The target is a bacterial glycine cleavage system H protein, the lipoyl-bearing carrier that shuttles intermediates between the enzymes of that system.

Target sequence: MAKMNGCDIPEDLYYNIEKHVWGKIESDGTVLMGMTSVAASLAGKLLYITPKKVGQKVIQLKSVATVESGKYVGPVPAPFGGEILEINEDLKADVSSINSDPYGKGWVCKIKPADIEADKKNLLTGKEAVEAYKKKIEADGIKCE

The starting binder is a minibinder of 86 residues: REAIDYRSLADLEPDDITPPVVDRIFARLGLGPLRRRLGSRRIVRFLRYMIRSGALRRFIRSMRSLREFARAFARAVEAGVRRLDR

Structure prediction before any mutation:
């Protein structure tokens, strides 16, 4: 697990670093997605999430949910465009799972991607993503602890 | 108490604007009385228009502080909502 200033950056995910979202392509071709540890740290303790509905179609980098903290109100952009297959219903009871476990229990939704290969062109993964994210974290003075 | 980062509102899409979200945004800005007077549904309609037209993003970029934003935003919302009622 790569780390910079307390921010975890798993190598096996696809990232949009500017928007601070992650996606994981599952073996069945679906995409699990959420906010990165950086996004959660910048927002602070999340208090509300208002997801879109199962069956809704979203374009890459458009909102799948609205999240709110004391200081932040904003979208959770889709790393891959497609149809929302599943919403993490556990977040209704404990939205702070995004803060404590952003890559595990804090997942936001699952997407049936419309075009994985096209969308990958706007994302980074592996060591390249980790290095780029570390530079972003350092440049912006971000700390996750 | 940590103040709202009003610049985060620039990233909102029309579908992000719902009555509960509006209620909480207005509370964070100290605009509860205005929200109650105008009604959350009318405010939602106007804010979605501001987002679709790009006006909200331009409005946010023109502000220098939270205090300036809250005052100017209140005036713009009130004027805009009242025009939609005609």
């Amino acid at each position: 697990m790569a780390k910079m200033n307390g921010c975890d950056i798993p190598e096996d995910l696809y990232y949009n670093i500017e928007k601070h979202v992650w996606g994981k392509i599952e073996s069945d071709g679906t995409v699990l997605m959420g906010m990165t540890s950086v996004a959660a740290s910048l927002a602070g303790k999340l208090l509300y999430i208002t997801p879109k509905k199962v069956g809704q179609k979203v374009i890459q980098l458009k909102s799948v949910a609205t999240v709110e903290s004391g200081k932040y109100v904003g979208p959770v952009p889709a790393p891959f465009g497609g149809e929302i297959l599943e919403i993490n219903e556990d977040l209704k009871a404990d939205v702070s799972s995004i803060n404590s476990d952003p890559y595990g229990k804090g997942w936001v939704c699952k997407i049936k991607p419309a075009d994985i290969e096209a969308d990958k062109k706007n994302l980074l993964t592996g060591k390249e993503a980790v290095e780029a994210y570390k530079k972003k974290i350092e440049a912006d003075g971000i700390k996750c602890e | 108490r940590e103040a709202i980062d009003y610049r985060s509102l620039a990233d909102l899409e029309p579908d992000d604007i719902t009555p509960p979200v509006v209620d909480r945004i207005f509370a964070r800005l100290g605009l509860g009385p205005l929200r109650r007077r105008l009604g959350s549904r009318r405010i939602v309609r106007f804010l979605r228009y501001m987002i679709r037209s790009g006006a909200l993003r331009r409005f946010i970029r023109s502000m220098r502080s939270l205090r300036e934003f809250a005052r100017a935003f209140a005036r713009a919302v009130e004027a805009g909502v009242r025009r939609l009622d005609r």

The site on the target combines strand residues (Tyr48, Thr50, Gln56, Ala65, Thr66, Glu68 and Val73 to Pro75) with loop residues (Lys52, Leu61 to Ser63 and Ser69 to Tyr72). It offers a nonpolar patch around Val73, several lysines, an acidic group at Glu68 and exposed backbone. The binder meets it with its first two helices and the loops on either side of the first. All structures and outcomes here are computed, with each effect judged by comparing predicted interfaces and none measured by experiment. Each variant is made from, and compared with, the incumbent, the best design up to that point.

## Position 11

D11N ranks higher than the starting design and becomes the incumbent. In the binder's first helix, Asp11 rests against the target's Pro75, and Asn11 does the same. The contacts at this position do not explain the gain, though a neutral amide may be easier than a carboxylate to place beside a nonpolar ring.

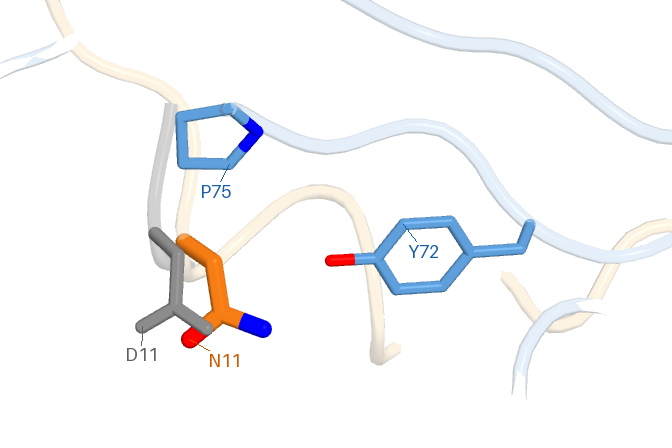
D11N beside target Tyr72 and Pro75, with the old side chain gray, the new one orange and the target's residues blue. Throughout, dashed lines are the polar contacts of just the one model drawn; the text follows the consensus of the predictions, so the two can differ.

## Position 28

With R28K, the ranking is essentially unchanged, and the incumbent stays. Arg28, in the second helix, forms a salt bridge with target Glu68 and a hydrogen bond to the backbone of target Ser69. Lysine keeps the hydrogen bond and loses the bridge, while binder Glu2 gains a salt bridge with target Lys71. The lost pairing appears either dispensable or offset by the new one.

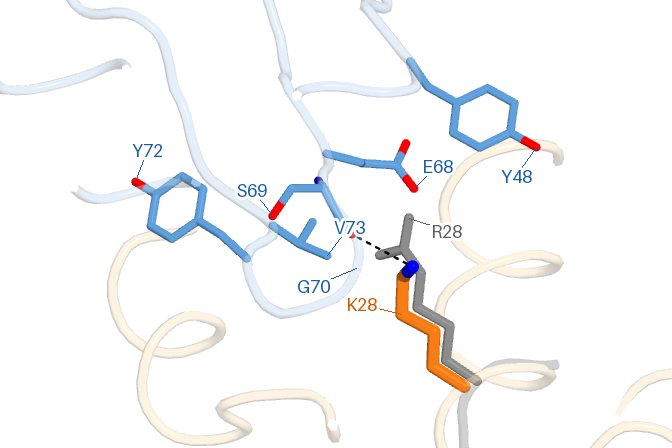
R28K with target Tyr48, Glu68, Ser69, Gly70, Tyr72 and Val73.

## Positions 2, 3 and 12

E2V+A3Q+L12F comes out behind in the prediction. Val2 touches target Gly70 as well as Lys71, and Gln3 remains as peripheral as alanine. Phe12 keeps the leucine's contacts with target Val73 and Gly74 and reaches Thr66. Binder Glu13 gains a salt bridge with target Lys52, but binder Leu9 loses its packing on Val73, and binder Asp16 its packing on Thr66. The ring may be displacing its neighbours, although this variant cannot separate the mutations.

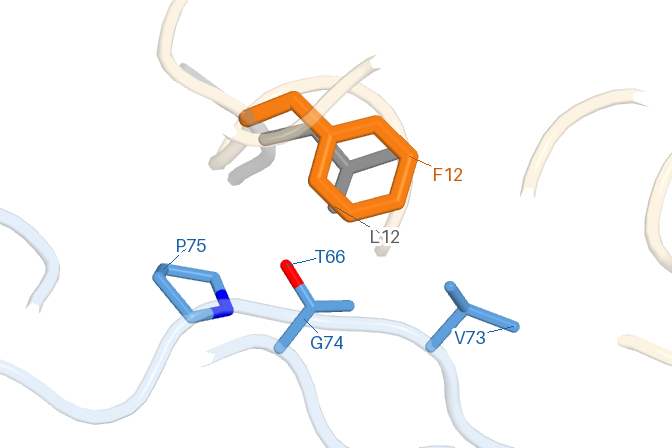
L12F with target Thr66, Val73, Gly74 and Pro75.

## Position 50

M50F ranks about level with the incumbent and is not retained. Neither methionine nor phenylalanine at this position in the fourth helix makes a lasting contact with the target, which probably explains why the exchange matters so little.

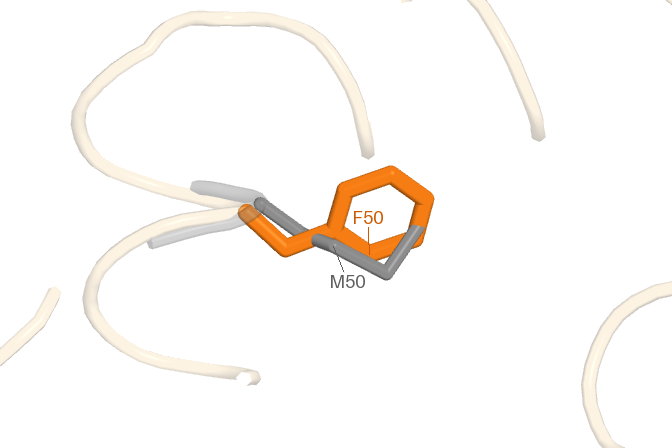
M50F, with no target residue near enough to be drawn.

## Position 24

R24E ranks far lower. In the incumbent, Arg24 extends from the second helix to lie against target Tyr48 and Glu68, hydrogen-bonding to Thr50 and forming a salt bridge with Glu68. With glutamate, the prediction finds no reliable placement for the binder. A likely cause is that a shorter, negative side chain now faces the carboxylate that arginine complemented.

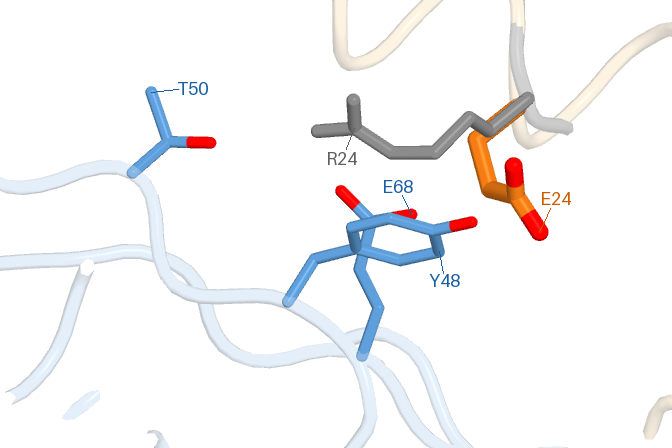
R24E with target Tyr48, Thr50 and Glu68.

## Position 2

E2Q makes no appreciable difference, so the incumbent stands. Glu2, in the N-terminal loop, lies against target Lys71, and glutamine preserves that contact. A negative charge seems unnecessary here, even next to a lysine.

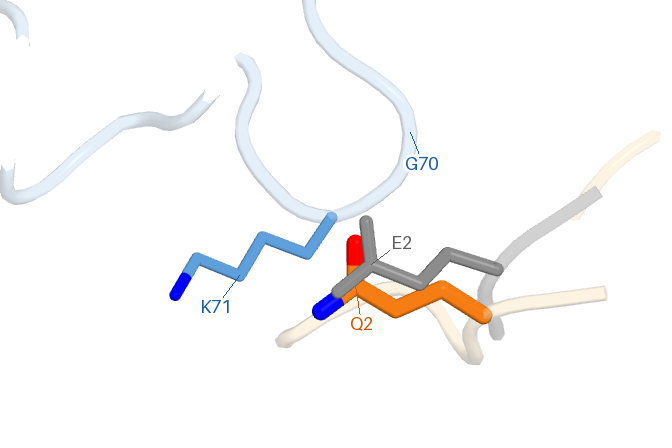
E2Q with target Gly70 and Lys71.

## Position 13

E13R falls far behind in the prediction. From the loop after the first helix, Glu13 packs against target Lys62 and Ser63 and hydrogen-bonds to the Ser63 backbone. Arginine loses these contacts and brings a positive charge close to Lys62. Repulsion, together with the loss of a hydrogen-bond acceptor, plausibly accounts for the drop.

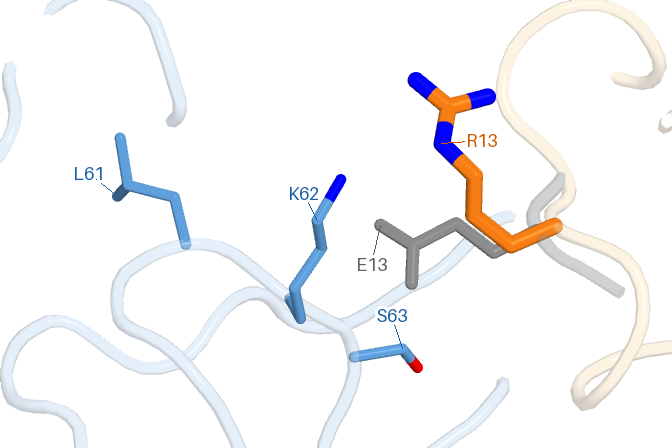
E13R with target Leu61, Lys62 and Ser63.

## Position 16

The D16Q variant ranks lower. Asp16, in the same loop, hydrogen-bonds to target Ser63 and Thr66 and packs against the latter. Glutamine keeps all of this, adding packing on Ser63 and Pro75 and a hydrogen bond to the Ala65 backbone. Nearby, binder Glu13 gains a salt bridge with target Lys52, while binder Asp15 stops packing against that lysine. Extra contacts do not make a better design here, perhaps because the longer, neutral side chain shifts a loop that fits well with aspartate.

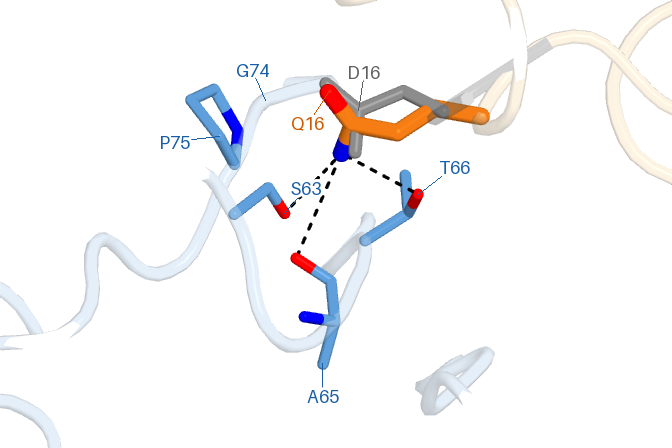
D16Q with target Ser63, Ala65, Thr66, Gly74 and Pro75.

## Position 12

On its own, L12F ranks far below the incumbent. Leu12, just past the first helix, covers target Val73 and Gly74, whereas phenylalanine touches Thr66 and Val73 and leaves Gly74. Binder Ile4 gains contact with Val73, but binder Asp15 loses both its packing and its salt bridge with target Lys52, and binder Asp16 loses its hydrogen bond to Thr66. The ring appears too bulky to sit here without disturbing the acidic loop. Why it costs less within E2V+A3Q+L12F is uncertain.

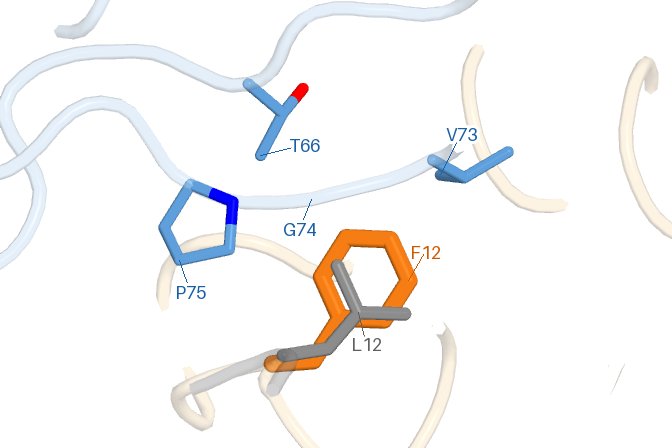
L12F with target Thr66, Val73, Gly74 and Pro75.

## Positions 15, 24 and 28

D15K+R24L+R28W comes out far behind, with no dependable pose for the binder. The mutations remove the salt bridge from Asp15 to target Lys52 and those from Arg24 and Arg28 to target Glu68. On the old pose, a lysine would face a lysine and Glu68 would be left with hydrophobic neighbours. Either could be damaging, and their shares cannot be assigned.

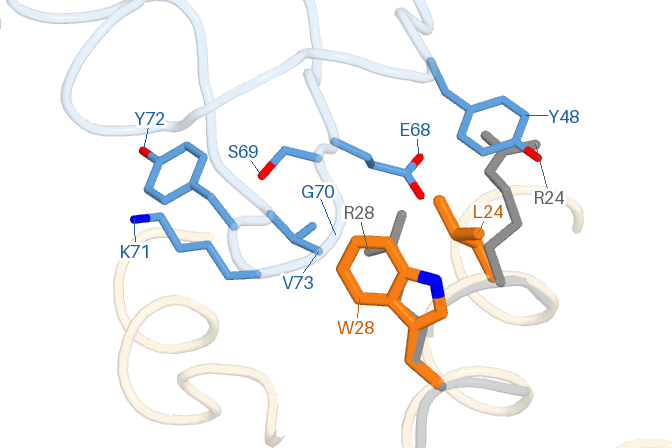
R28W and R24L, with the variant laid onto the earlier design's pose, near target Tyr48, Glu68 and Ser69 to Val73.

## Position 4

I4Q ranks lower than the incumbent. Ile4, in the N-terminal loop, only grazes target Gly70, Lys71 and Val73, and glutamine still brushes the last two. So small a change in contacts hardly explains the result. A nonpolar side chain may help to settle this loop beside Val73.

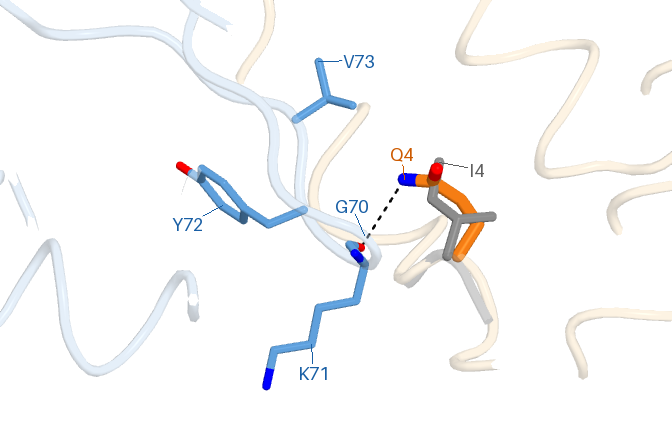
I4Q with target Gly70, Lys71, Tyr72 and Val73.

## Position 67

R67A leaves the ranking much as it was and is not carried forward. Arg67, in the sixth helix, has no persistent contact with the target, and neither does alanine. Its charge and length seem to contribute little to the modelled interface.

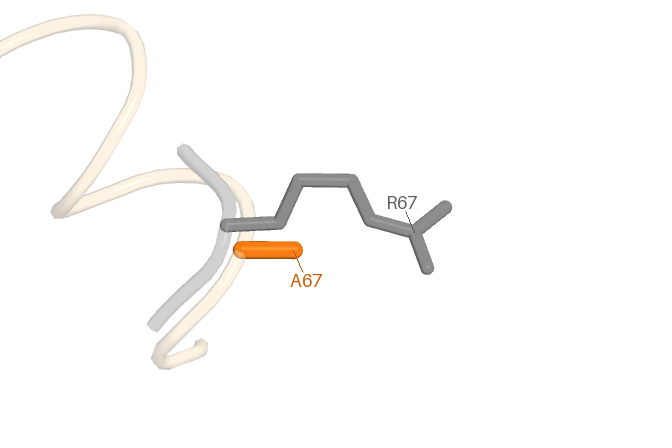
R67A, with no target residue within drawing range.

## Positions 4, 12 and 24

I4V+L12F+R24Y ranks far lower, and the binder can no longer be placed with confidence. Valine shortens the peripheral Ile4, phenylalanine replaces the leucine over target Val73 and Gly74, and tyrosine removes the charge that Arg24 presents to target Glu68. L12F is very costly alone, so this result says little about the other mutations.

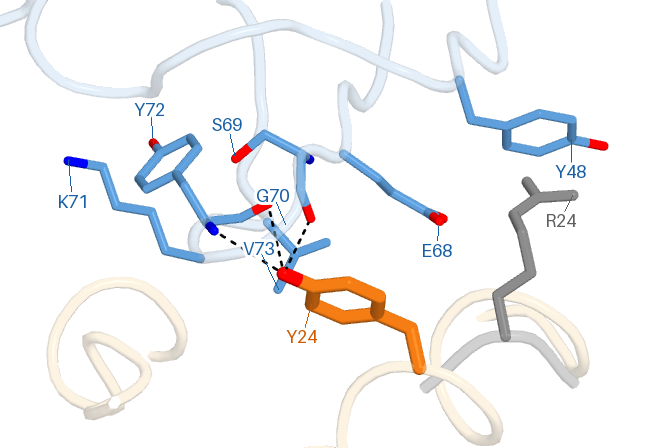
R24Y with target Tyr48, Glu68 and Ser69 to Val73.

## Positions 4, 28 and 76

I4L+R28K+A76V comes out ahead in the prediction and becomes the incumbent, with D11N still in place. Leu4 skims target Gly70, Lys71 and Val73 as isoleucine did. Lys28 gives up the arginine's salt bridge with target Glu68 and its hydrogen bond to the Ser69 backbone, bonding to the Gly70 backbone instead. Position 76, in the sixth helix, has no regular target contact before or after. R28K alone made no clear difference and the others are not tested singly, so the gain belongs to the combination, without an evident cause in the contacts.

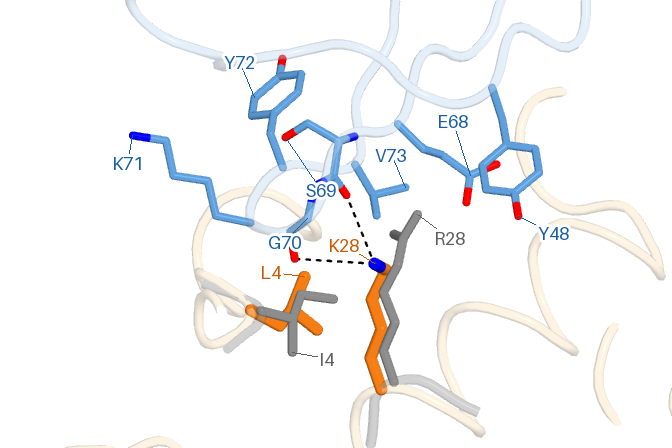
R28K and I4L with target Tyr48, Glu68 and Ser69 to Val73.

## Position 85

D85G ranks on a par with the new incumbent, which is kept. Asp85 lies near the C-terminus, in the sixth helix, and neither it nor glycine engages the target consistently. Glycine generally weakens helices, but this close to the chain end it may have little to disturb.

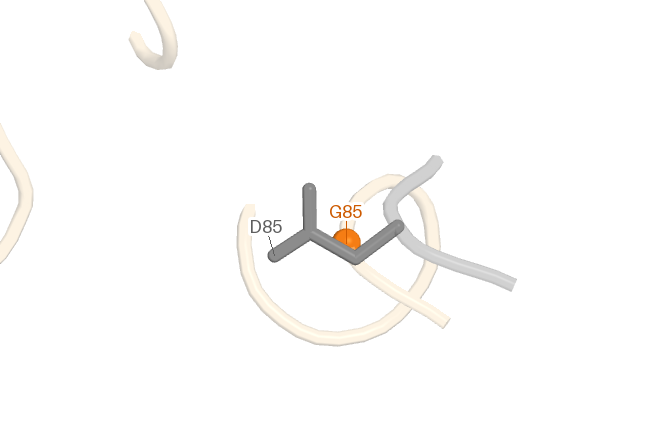
D85G, with no target residue close enough to show.

## Positions 5, 9 and 16

D5E+L9R+D16S drops far behind the incumbent and yields no trustworthy pose. In the incumbent, the backbone of Asp5 hydrogen-bonds to that of target Lys71, Leu9 packs on target Val73, and Asp16 bonds to target Ser63 and Thr66. Glutamate could in principle keep a backbone bond. Arginine, however, brings charge to a nonpolar contact, and serine may be too short to reach both of the aspartate's partners. These are plausible causes, but neither is isolated.

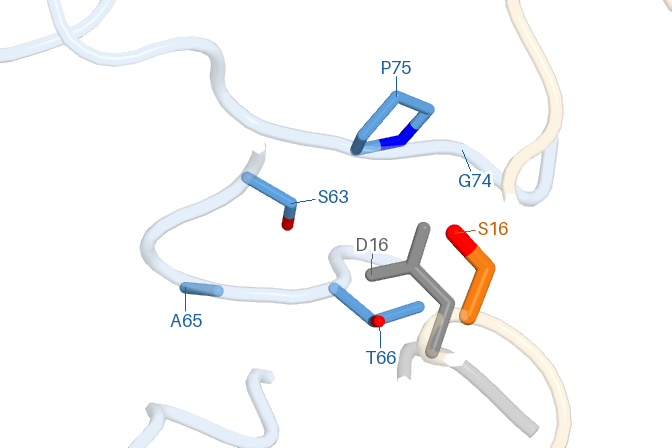
D16S with target Ser63, Ala65, Thr66, Gly74 and Pro75.

## Positions 13, 16 and 28

For E13W+D16I+K28Q the ranking is far lower, and the predicted placement is again unreliable. Tryptophan and isoleucine replace the carboxylates through which Glu13 and Asp16 bond to target Ser63 and, for Asp16, Thr66. Glutamine removes the charge of Lys28, which bonds to the target's Gly70 backbone. Losing the loop's acceptors would fit the earlier results at 13 and 16, but K28Q may contribute too.

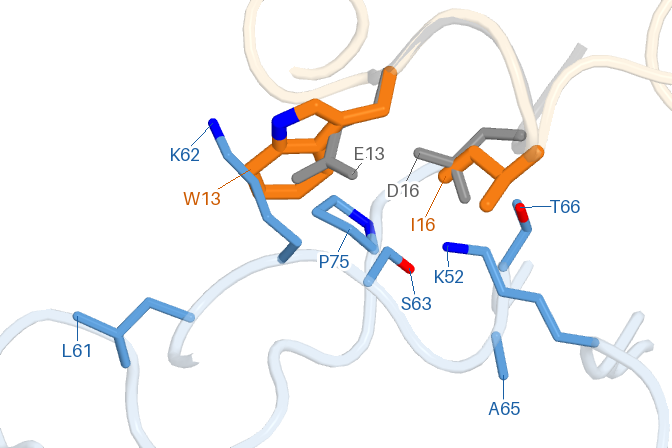
D16I and E13W with target Lys52, Leu61 to Ser63, Ala65, Thr66 and Pro75.

## Positions 2, 5 and 24

E2Q+D5Q+R24Y ranks lower. Gln2 keeps its contact with target Lys71, and Gln5 retains the backbone hydrogen bond to that residue while also packing against it. Tyr24 lies against target Glu68, Tyr72 and Val73 and bonds to the backbones of Ser69 and Tyr72, giving up the arginine's salt bridge with Glu68 and its contact with Tyr48. Binder Leu9 and Ile25 both lose their packing on Val73, suggesting that the ring intrudes on their patch. E2Q was neutral in an earlier background, but D5Q and R24Y cannot be separated.

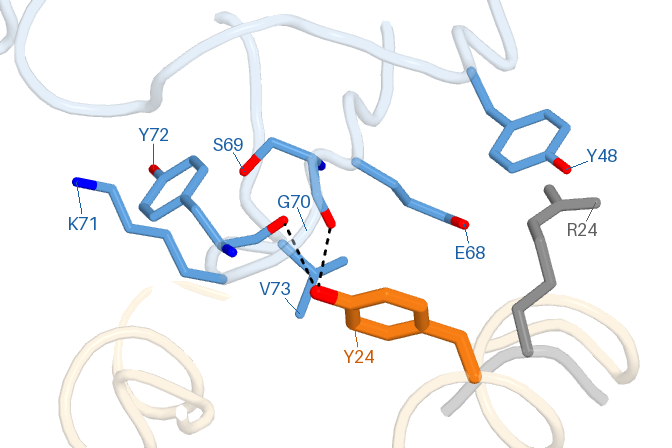
R24Y with target Tyr48, Glu68 and Ser69 to Val73.

## Position 3

A3P neither gains nor loses appreciable ground, and the incumbent remains. Ala3 makes only glancing contact with target Gly70 and Lys71, and proline only with Lys71. This edge of the N-terminal loop appears to tolerate a more constrained backbone.

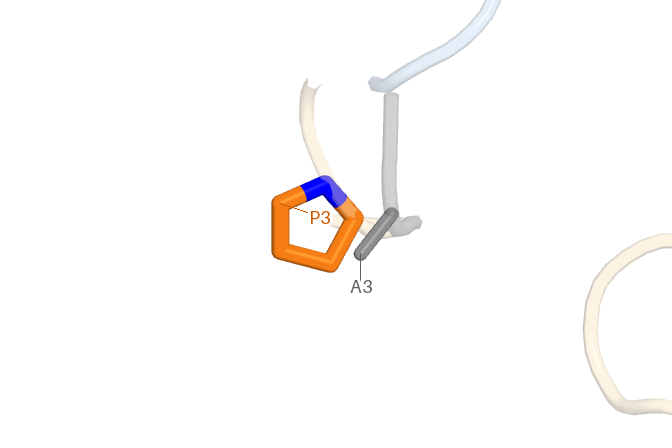
A3P, with no target residue near enough to appear.

## What the predictions favor

The best design overall is I4L+D11N+R28K+A76V, which ranks higher than the start and has a confidently predicted interface.

Final sequence: REALDYRSLANLEPDDITPPVVDRIFAKLGLGPLRRRLGSRRIVRFLRYMIRSGALRRFIRSMRSLREFARAFARVVEAGVRRLDR

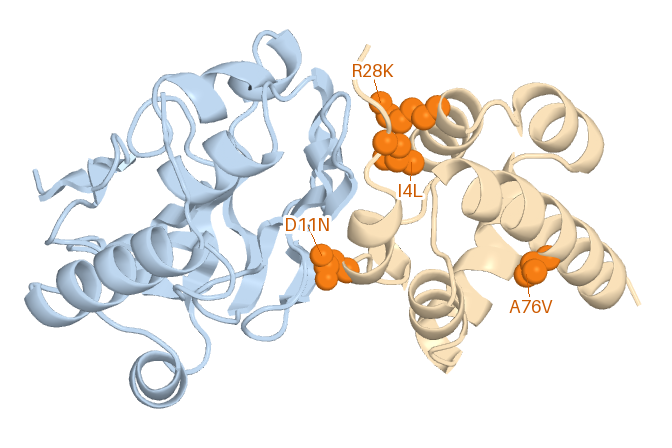
The final complex, with the target pale blue, the binder pale orange and the side chains that differ from the start as orange spheres.

The predictions favor aliphatic side chains around the target's Val73, supplied by binder Leu9, Leu12 and Ile25. Position 12 has the most direct evidence, preferring leucine to phenylalanine. At the edges of this patch, neutral asparagine is preferred to aspartate at binder position 11, against target Pro75, and position 4 does better with a nonpolar residue than with glutamine. Binder Asp5 and Ser8 add hydrogen bonds to the target's backbone at Lys71 and Val73, and Ser8 also packs on Tyr72, although neither is tested alone.

The modelled interface also favors complementary polar groups on either side. Toward the target's Lys52, Lys62, Ser63 and Thr66, it calls for an acidic loop, with glutamate at binder position 13, the short aspartate at 16 and, on less direct evidence, aspartate at 15. Toward the target's Tyr48 and Glu68, it calls for arginine at 24, while 28 accepts lysine or arginine as a donor to the target's backbone. Positions 2, 3, 50, 67 and 85 tolerate the single mutations tried. The changes to avoid are charge reversals at 13 and 24, a longer neutral side chain at 16, and aromatic bulk near Val73 that gains contacts of its own at the expense of its neighbours'.